# Nanobody substitutions against formate dehydrogenase subunit delta

The target is the delta subunit of formate dehydrogenase from Spongiibacteraceae, or possibly one domain of it.

Target sequence: MSNAHSKSVHNLVRMINDISENLRHGASDDTIAAEKVANHINCFWPRMMKSEIKIHFNAGGYGLNSIARNAINIIRAMDK

The site is mostly helical, including target L23, N39, H40, N42, C43, F44 and K50, with K7, W45 and P46 in loops.

The binder is a 126-residue nanobody, numbered sequentially along its chain.

Starting sequence: QVQLVESGGGLVQAGGSLRLSCAVSGRTSSIKALGWFRQAPGKEREFVAGIMWKDGSTYVADSAKGRFTISRDNAKNSVYLQMDSLKPEDTALYYCAALRGSNDGTAQEVESYAYWGQGTQVTVSS

All structures and binding effects here are computed predictions, not experimental findings. Every substitution is in the binder, and each design is compared with the parent sequence, meaning the best so far.

At the outset, binder K32, M52, Y59 and A107 pack around target C43 and F44. Binder S57, A107 and Q108 form hydrogen bonds, and E109 makes a salt bridge with target R47.

## Design 1: A33->P and T106->S

A33 in CDR1 grazes target C43, while T106 in CDR3 brushes target N42, C43, W45 and K50. True or false: these substitutions would cost the binder some predicted binding.

Result: True, predicted binding is lost. No reliable pose emerges. Proline restricts the backbone and may distort CDR1, though the serine could also contribute.

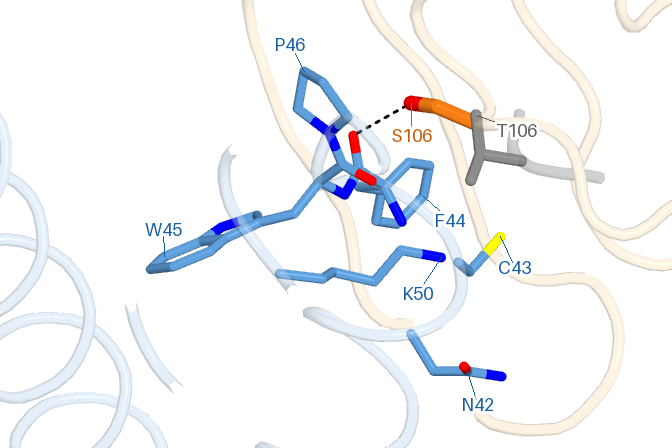
T106->S near target N42, C43 and K50, with the old side chain gray, the new one orange and target residues blue. In every panel, a dashed line is a polar contact in that particular model; the discussion ignores those that don't recur across predictions.

## Design 2: G105->Y and T106->N

G105 in CDR3 has no steady target contact, and T106 lies lightly against target N42 and C43. Is this pair predicted to be affinity-enhancing, affinity-reducing or affinity-neutral?

Result: Affinity-reducing, in the model. The binder cannot be placed confidently. Glycine permits turns that other residues resist, so replacing it may strain the loop.

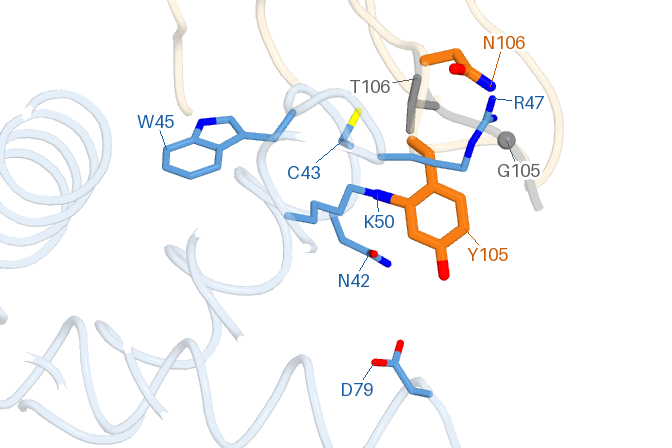
G105->Y and T106->N beside target N42, C43, W45 and R47.

## Design 3: Y59->F and G105->A

Y59 in CDR2 packs against target F44, whereas G105 makes no lasting contact. Would this variant lose grip on the target?

Result: Yes, its predicted grip loosens, and the pose becomes uncertain. Removing a hydroxyl and adding a methyl are small changes, suggesting that at least one position is sensitive.

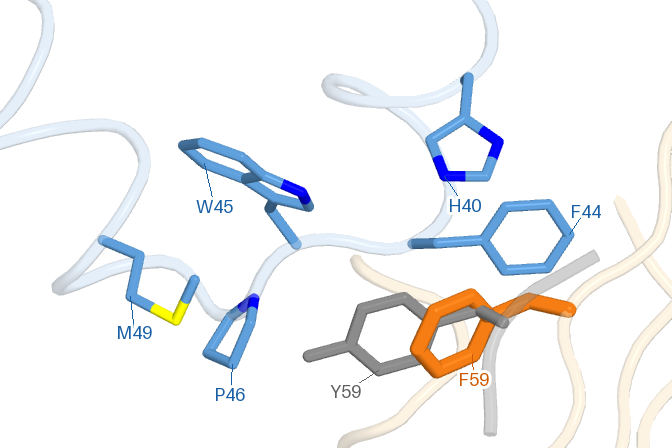
Y59->F with target H40, F44 and W45.

## Design 4: A33->K and G50->I

A33 lightly touches target C43, and binder G50 in CDR2 just reaches target F44. Would ordering this design give a better binder?

Result: No, a worse binder is predicted, with no dependable pose. Both substitutions add bulk, which may crowd the space that receives target C43 and F44.

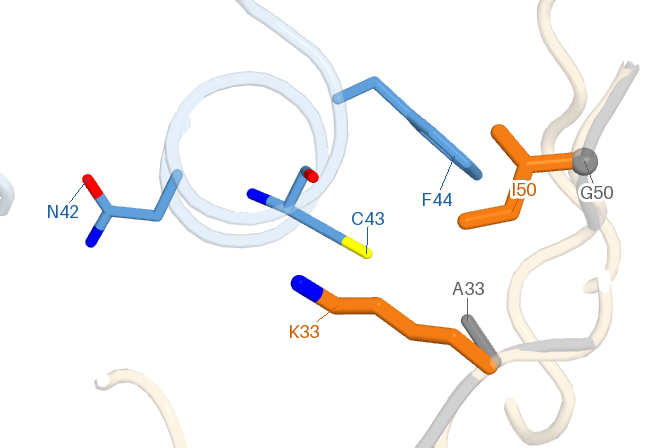
A33->K and G50->I overlaid on the parent's pose, near target N42, C43 and F44.

## Design 5: S57->N and Q108->M

S57 in CDR2 hydrogen-bonds to target H40, and Q108 in CDR3 to the backbone of target F44. True or false: this pair would cost some binding.

Result: True, the model expects weaker binding and finds no convincing placement. Methionine lacks glutamine's hydrogen-bonding amide, and asparagine may not reproduce serine's geometry.

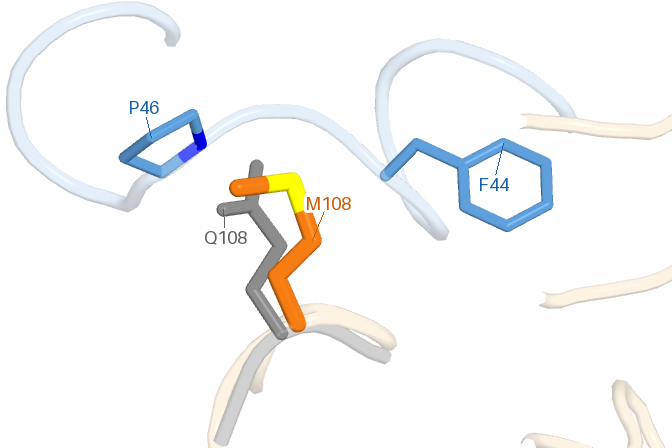
Q108->M beside target F44 and P46.

## Design 6: S57->F and Y59->R

S57 bonds to target H40, and Y59 rests on target F44. Does this pair enhance affinity, reduce it or leave it unchanged?

Result: Predicted affinity falls, and the docking is unresolved. Phenylalanine cannot supply serine's hydrogen bond, while arginine puts charge where an aromatic ring packed. Either could be responsible.

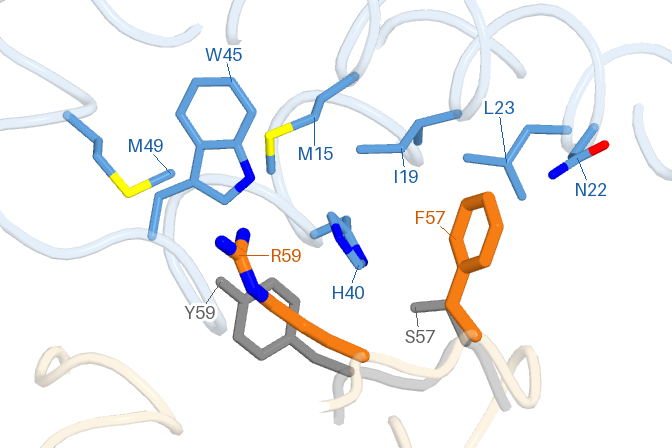
S57->F and Y59->R among target L23, H40 and W45.

## Design 7: I51->L and G105->Y

I51 in CDR2 skims target F44, and G105 has no regular partner on the target. Would the binder's grip loosen?

Result: Yes, it is predicted to loosen, without a trustworthy pose. Every replacement of G105 has accompanied a loss, hinting that the loop needs glycine, although none is tested alone.

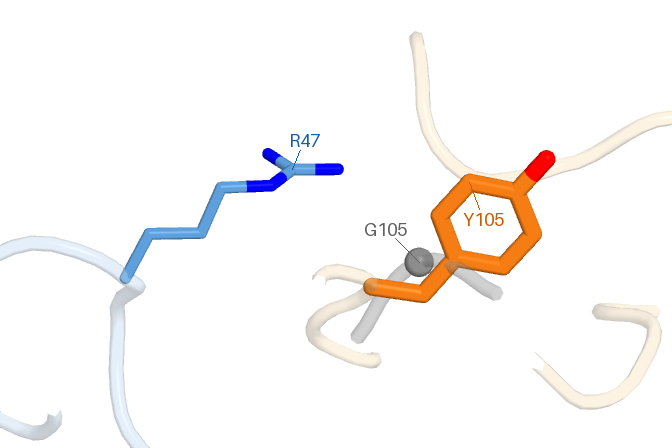
G105->Y with target R47.

## Design 8: N103->S and T106->K

N103 in CDR3 makes no steady contact, and T106 brushes target N42, C43, W45 and K50. Would this design be a better binder to order?

Result: Yes, a far better binder is predicted, and it becomes the parent sequence. S103 has no steady contact either, while K106 sits near the like charge of target K50. Elsewhere, binder A33 gains packing on target F44, D55 on target L23, and S57 on target H40. The E109 salt bridge with target R47 disappears.

Neighbouring positive charges would normally repel, so the local contacts do not explain the gain. The pair may reshape CDR3 and let the other loops sit closer.

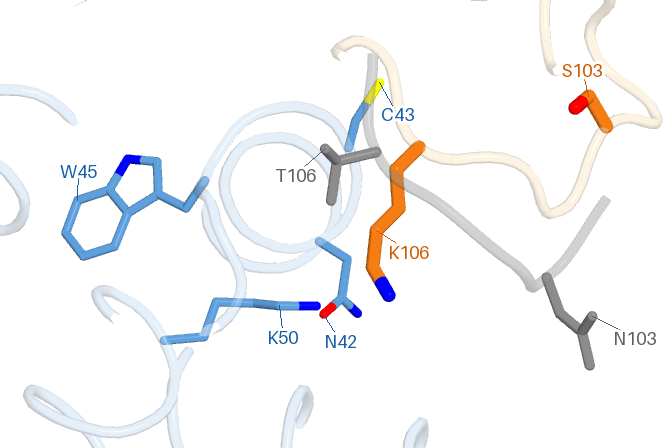
N103->S and T106->K with target N42, C43, W45 and K50.

## Design 9: G50->Q and L99->P

Binder G50 grazes target F44, and L99 in CDR3 grazes target C43. True or false: these substitutions would weaken binding.

Result: True, a large loss is predicted, and no firm pose remains. Glutamine may obstruct target F44, or proline may bend the base of CDR3.

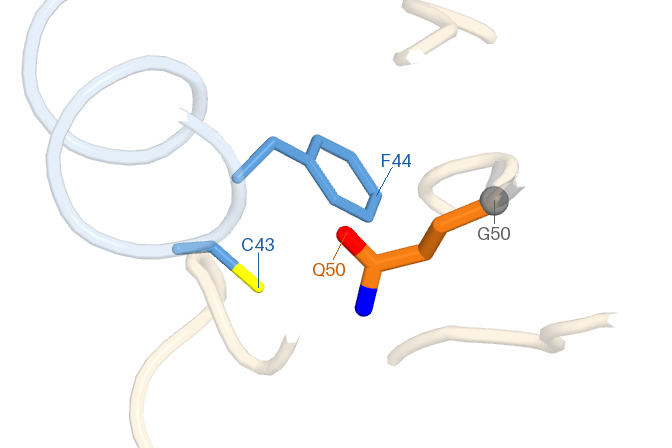
G50->Q superimposed on the parent's pose, beside target C43 and F44.

## Design 10: D104->T and K106->S

D104 in CDR3 has no stable contact, and K106 lies near target K50. Is this pair affinity-enhancing, affinity-reducing or affinity-neutral?

Result: Affinity-reducing, by prediction. T104 finds no steady partner, S106 only skims target C43, and binder A33 loses its packing on target F44. Any relief of charge repulsion seems outweighed, perhaps by a change in loop shape.

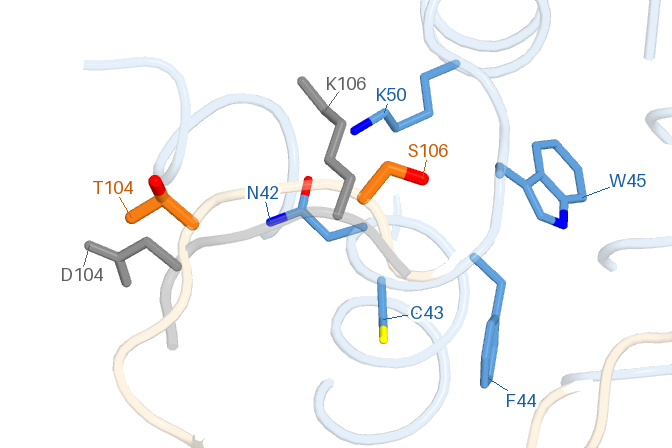
D104->T and K106->S with target N42, C43, F44 and K50.

## Design 11: A107->G and V110->A

A107 in CDR3 packs on target C43 and F44 and forms a backbone-to-backbone hydrogen bond with C43. V110, also in CDR3, has no steady contact. Would this variant lose grip?

Result: No, its predicted grip tightens greatly, and it becomes the parent sequence. G107 gives up the packing but keeps the backbone bond, A110 has no steady contact, and binder M52 gains packing on target H40. Smaller side chains may let the binder settle closer, but neither substitution can take sole credit.

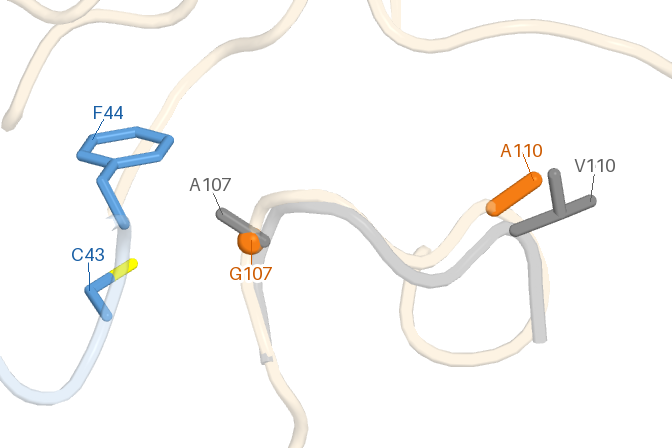
A107->G and V110->A with target C43 and F44.

## Design 12: S57->N and G107->N

S57 now packs on target L23 and H40 and hydrogen-bonds to H40. G107 bonds to the backbone of target C43. Would ordering this variant give a better binder?

Result: No, a far worse one is expected, and its position is uncertain. Both substitutions enlarge small residues at hydrogen-bonding points, where space is probably limited.

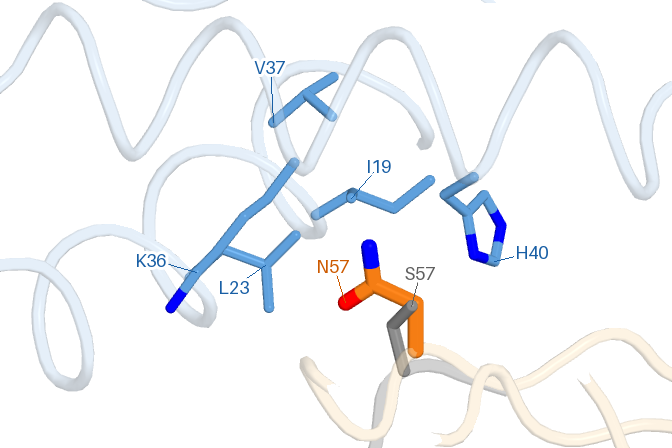
S57->N laid onto the parent's pose, near target L23, K36 and H40.

## Design 13: L34->M and K106->I

L34 in CDR1 touches target F44 only lightly, and K106 neighbours target K50. True or false: this pair would cost some binding.

Result: True, computed binding declines. M34 keeps the light contact, I106 brushes target C43, W45 and R47, and binder Q108 gains packing on target P46. These contacts do not account for the loss.

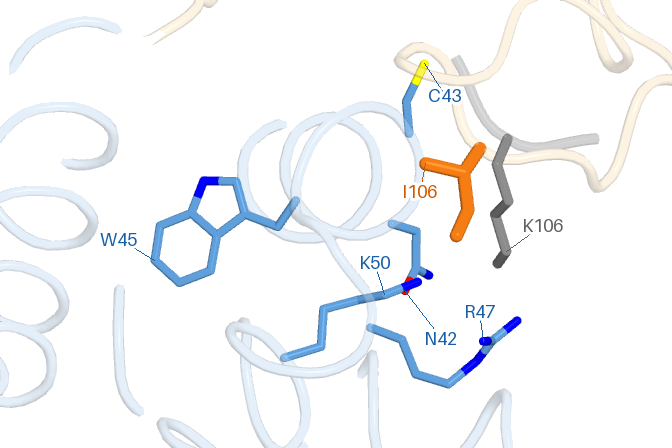
K106->I among target C43, W45, R47 and K50.

## Design 14: S57->D and Y59->Q

S57 contacts target L23 and H40, while Y59 now packs on target F44 and W45. Does this pair raise affinity, lower it or leave it unchanged?

Result: Predicted affinity drops sharply. Both new residues pack on and hydrogen-bond to target H40, and binder G105 gains a backbone bond with target N42. However, D57 loses target L23, and Q59 keeps target F44 but loses W45. Binder A33, M52 and D55 also lose packing on target F44, H40 and L23, respectively. Extra hydrogen bonds apparently cannot replace that close fit.

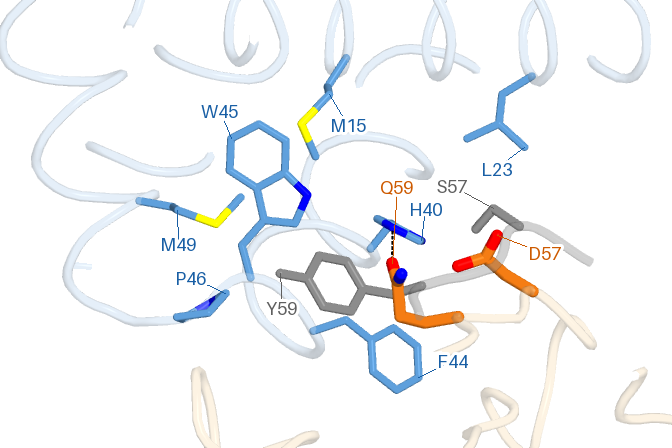
S57->D and Y59->Q with target L23, H40, F44 and W45.

## Design 15: Y59->K and Y113->F

Y59 lies against target F44 and W45, and Y113 in CDR3 just reaches target F44. Would the grip loosen?

Result: Yes, it is predicted to loosen greatly, leaving no credible pose. Charged, flexible lysine is probably a poor partner for these aromatic rings, though the hydroxyl of Y113 may also matter.

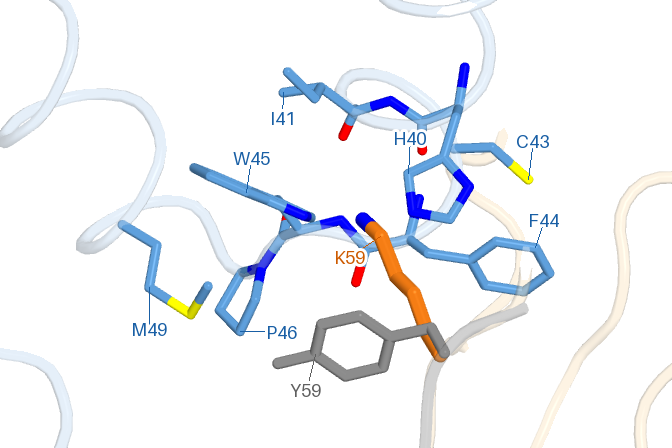
Y59->K overlaid on the parent's pose, near target H40, F44 and W45.

## Design 16: L34->E and G50->A

Binder L34 and G50 both sit at the edge of contact with target F44. Would this be a better binder to order?

Result: No, the prediction is far worse, and the binder cannot be placed reliably. Glutamate may bury a charge in nonpolar surroundings, and even a methyl at position 50 may crowd the target's ring.

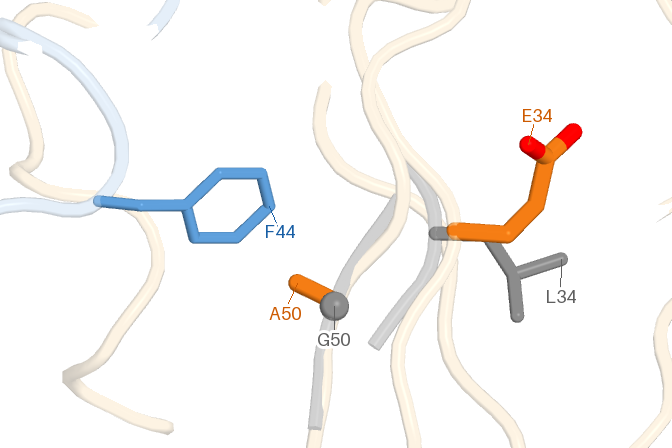
L34->E and G50->A superimposed on the parent's pose, beside target F44.

## Design 17: L34->M and K106->L

L34 grazes target F44, and K106 is close to target K50. True or false: these substitutions would reduce binding.

Result: True, predicted binding falls steeply, with no settled pose. This differs from design 13 only at position 106, so leucine appears less suitable there than isoleucine. The cost of L34->M itself remains unknown.

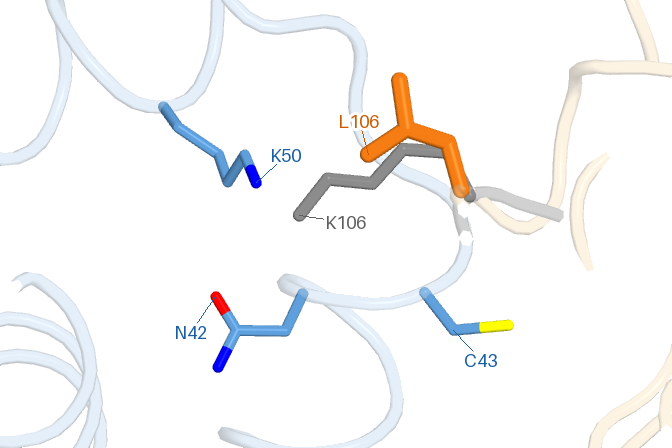
K106->L laid onto the parent's pose, near target N42, C43 and K50.

## Design 18: A33->V and S57->N

A33 packs on target F44. S57 packs on target L23 and H40 and hydrogen-bonds to H40. Is this pair affinity-enhancing, affinity-reducing or affinity-neutral?

Result: Strongly affinity-reducing, in the model. V33 and N57 preserve the packing, and binder K106 gains a hydrogen bond to the backbone of target N42, but the bond from position 57 to target H40 is gone. That may contribute, although design 14 fares badly even with the bond intact.

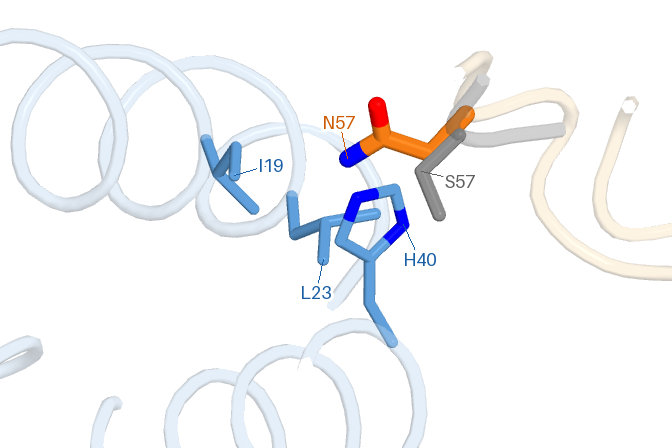
S57->N with target I19, L23 and H40.

## Design 19: I51->F and Y59->W

I51 skims target F44, and Y59 packs on target F44 and W45. Would this variant lose grip?

Result: Yes, its predicted grip is much looser. F51 still only brushes target F44, while W59 keeps both aromatic partners and reaches target M15. The pose shifts, pulling binder A33 off target F44 and D55 off target L23. The larger rings probably displace the binder.

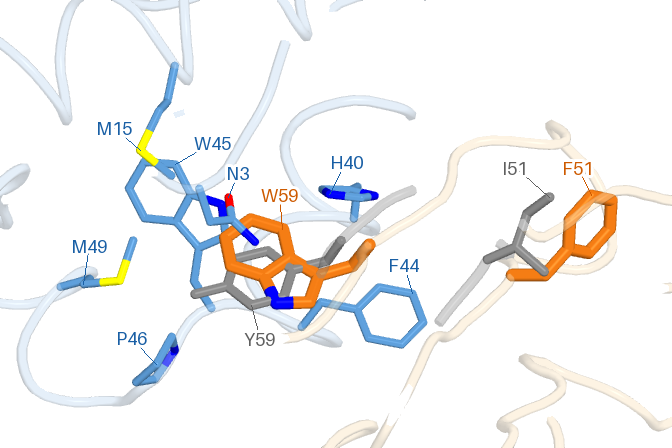
I51->F and Y59->W with target M15, H40, F44 and W45.

## What this target wants from a binder

Design 11 is the best overall, with a confidently modelled interface and far better predicted binding than the start. It carries N103->S, T106->K, A107->G and V110->A.

Final sequence: QVQLVESGGGLVQAGGSLRLSCAVSGRTSSIKALGWFRQAPGKEREFVAGIMWKDGSTYVADSAKGRFTISRDNAKNSVYLQMDSLKPEDTALYYCAALRGSSDGKGQEAESYAYWGQGTQVTVSS

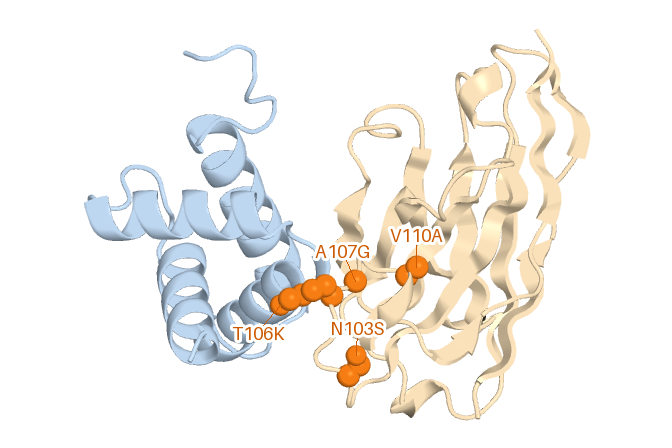
The final complex, with the target pale blue, the binder pale orange and side chains that differ from the start as orange spheres.

The predictions favor a close fit around target C43 and F44. Binder K32 packs on C43, while A33, framework F47 and Y59 pack on F44, and M52 spans target N39, H40, C43 and F44. Small residues at binder positions 33 and 50 appear to leave the necessary room. Tyrosine is favored at 59, where it also meets target W45.

Hydrogen bonds accompany this packing: binder S57 to target H40, the backbone of G107 to that of target C43, and Q108 to the backbone of target F44. The model favors a small hydroxyl at 57, glycine at 107 and an amide at 108. At the edges, binder D55 packs on target L23 and K36, and framework D62 forms a salt bridge with target K7.

Binder K106 is favored despite nearby target K50, and framework K65 likewise remains near target K7 and R14, so like charges alone are no reason to discard a design. The predictions discourage extra bulk or charge around target F44, prolines at binder 33 or 99, replacing G105, and trading packing for hydrogen bonds. Because all substitutions come in pairs, these preferences for individual positions remain inferences.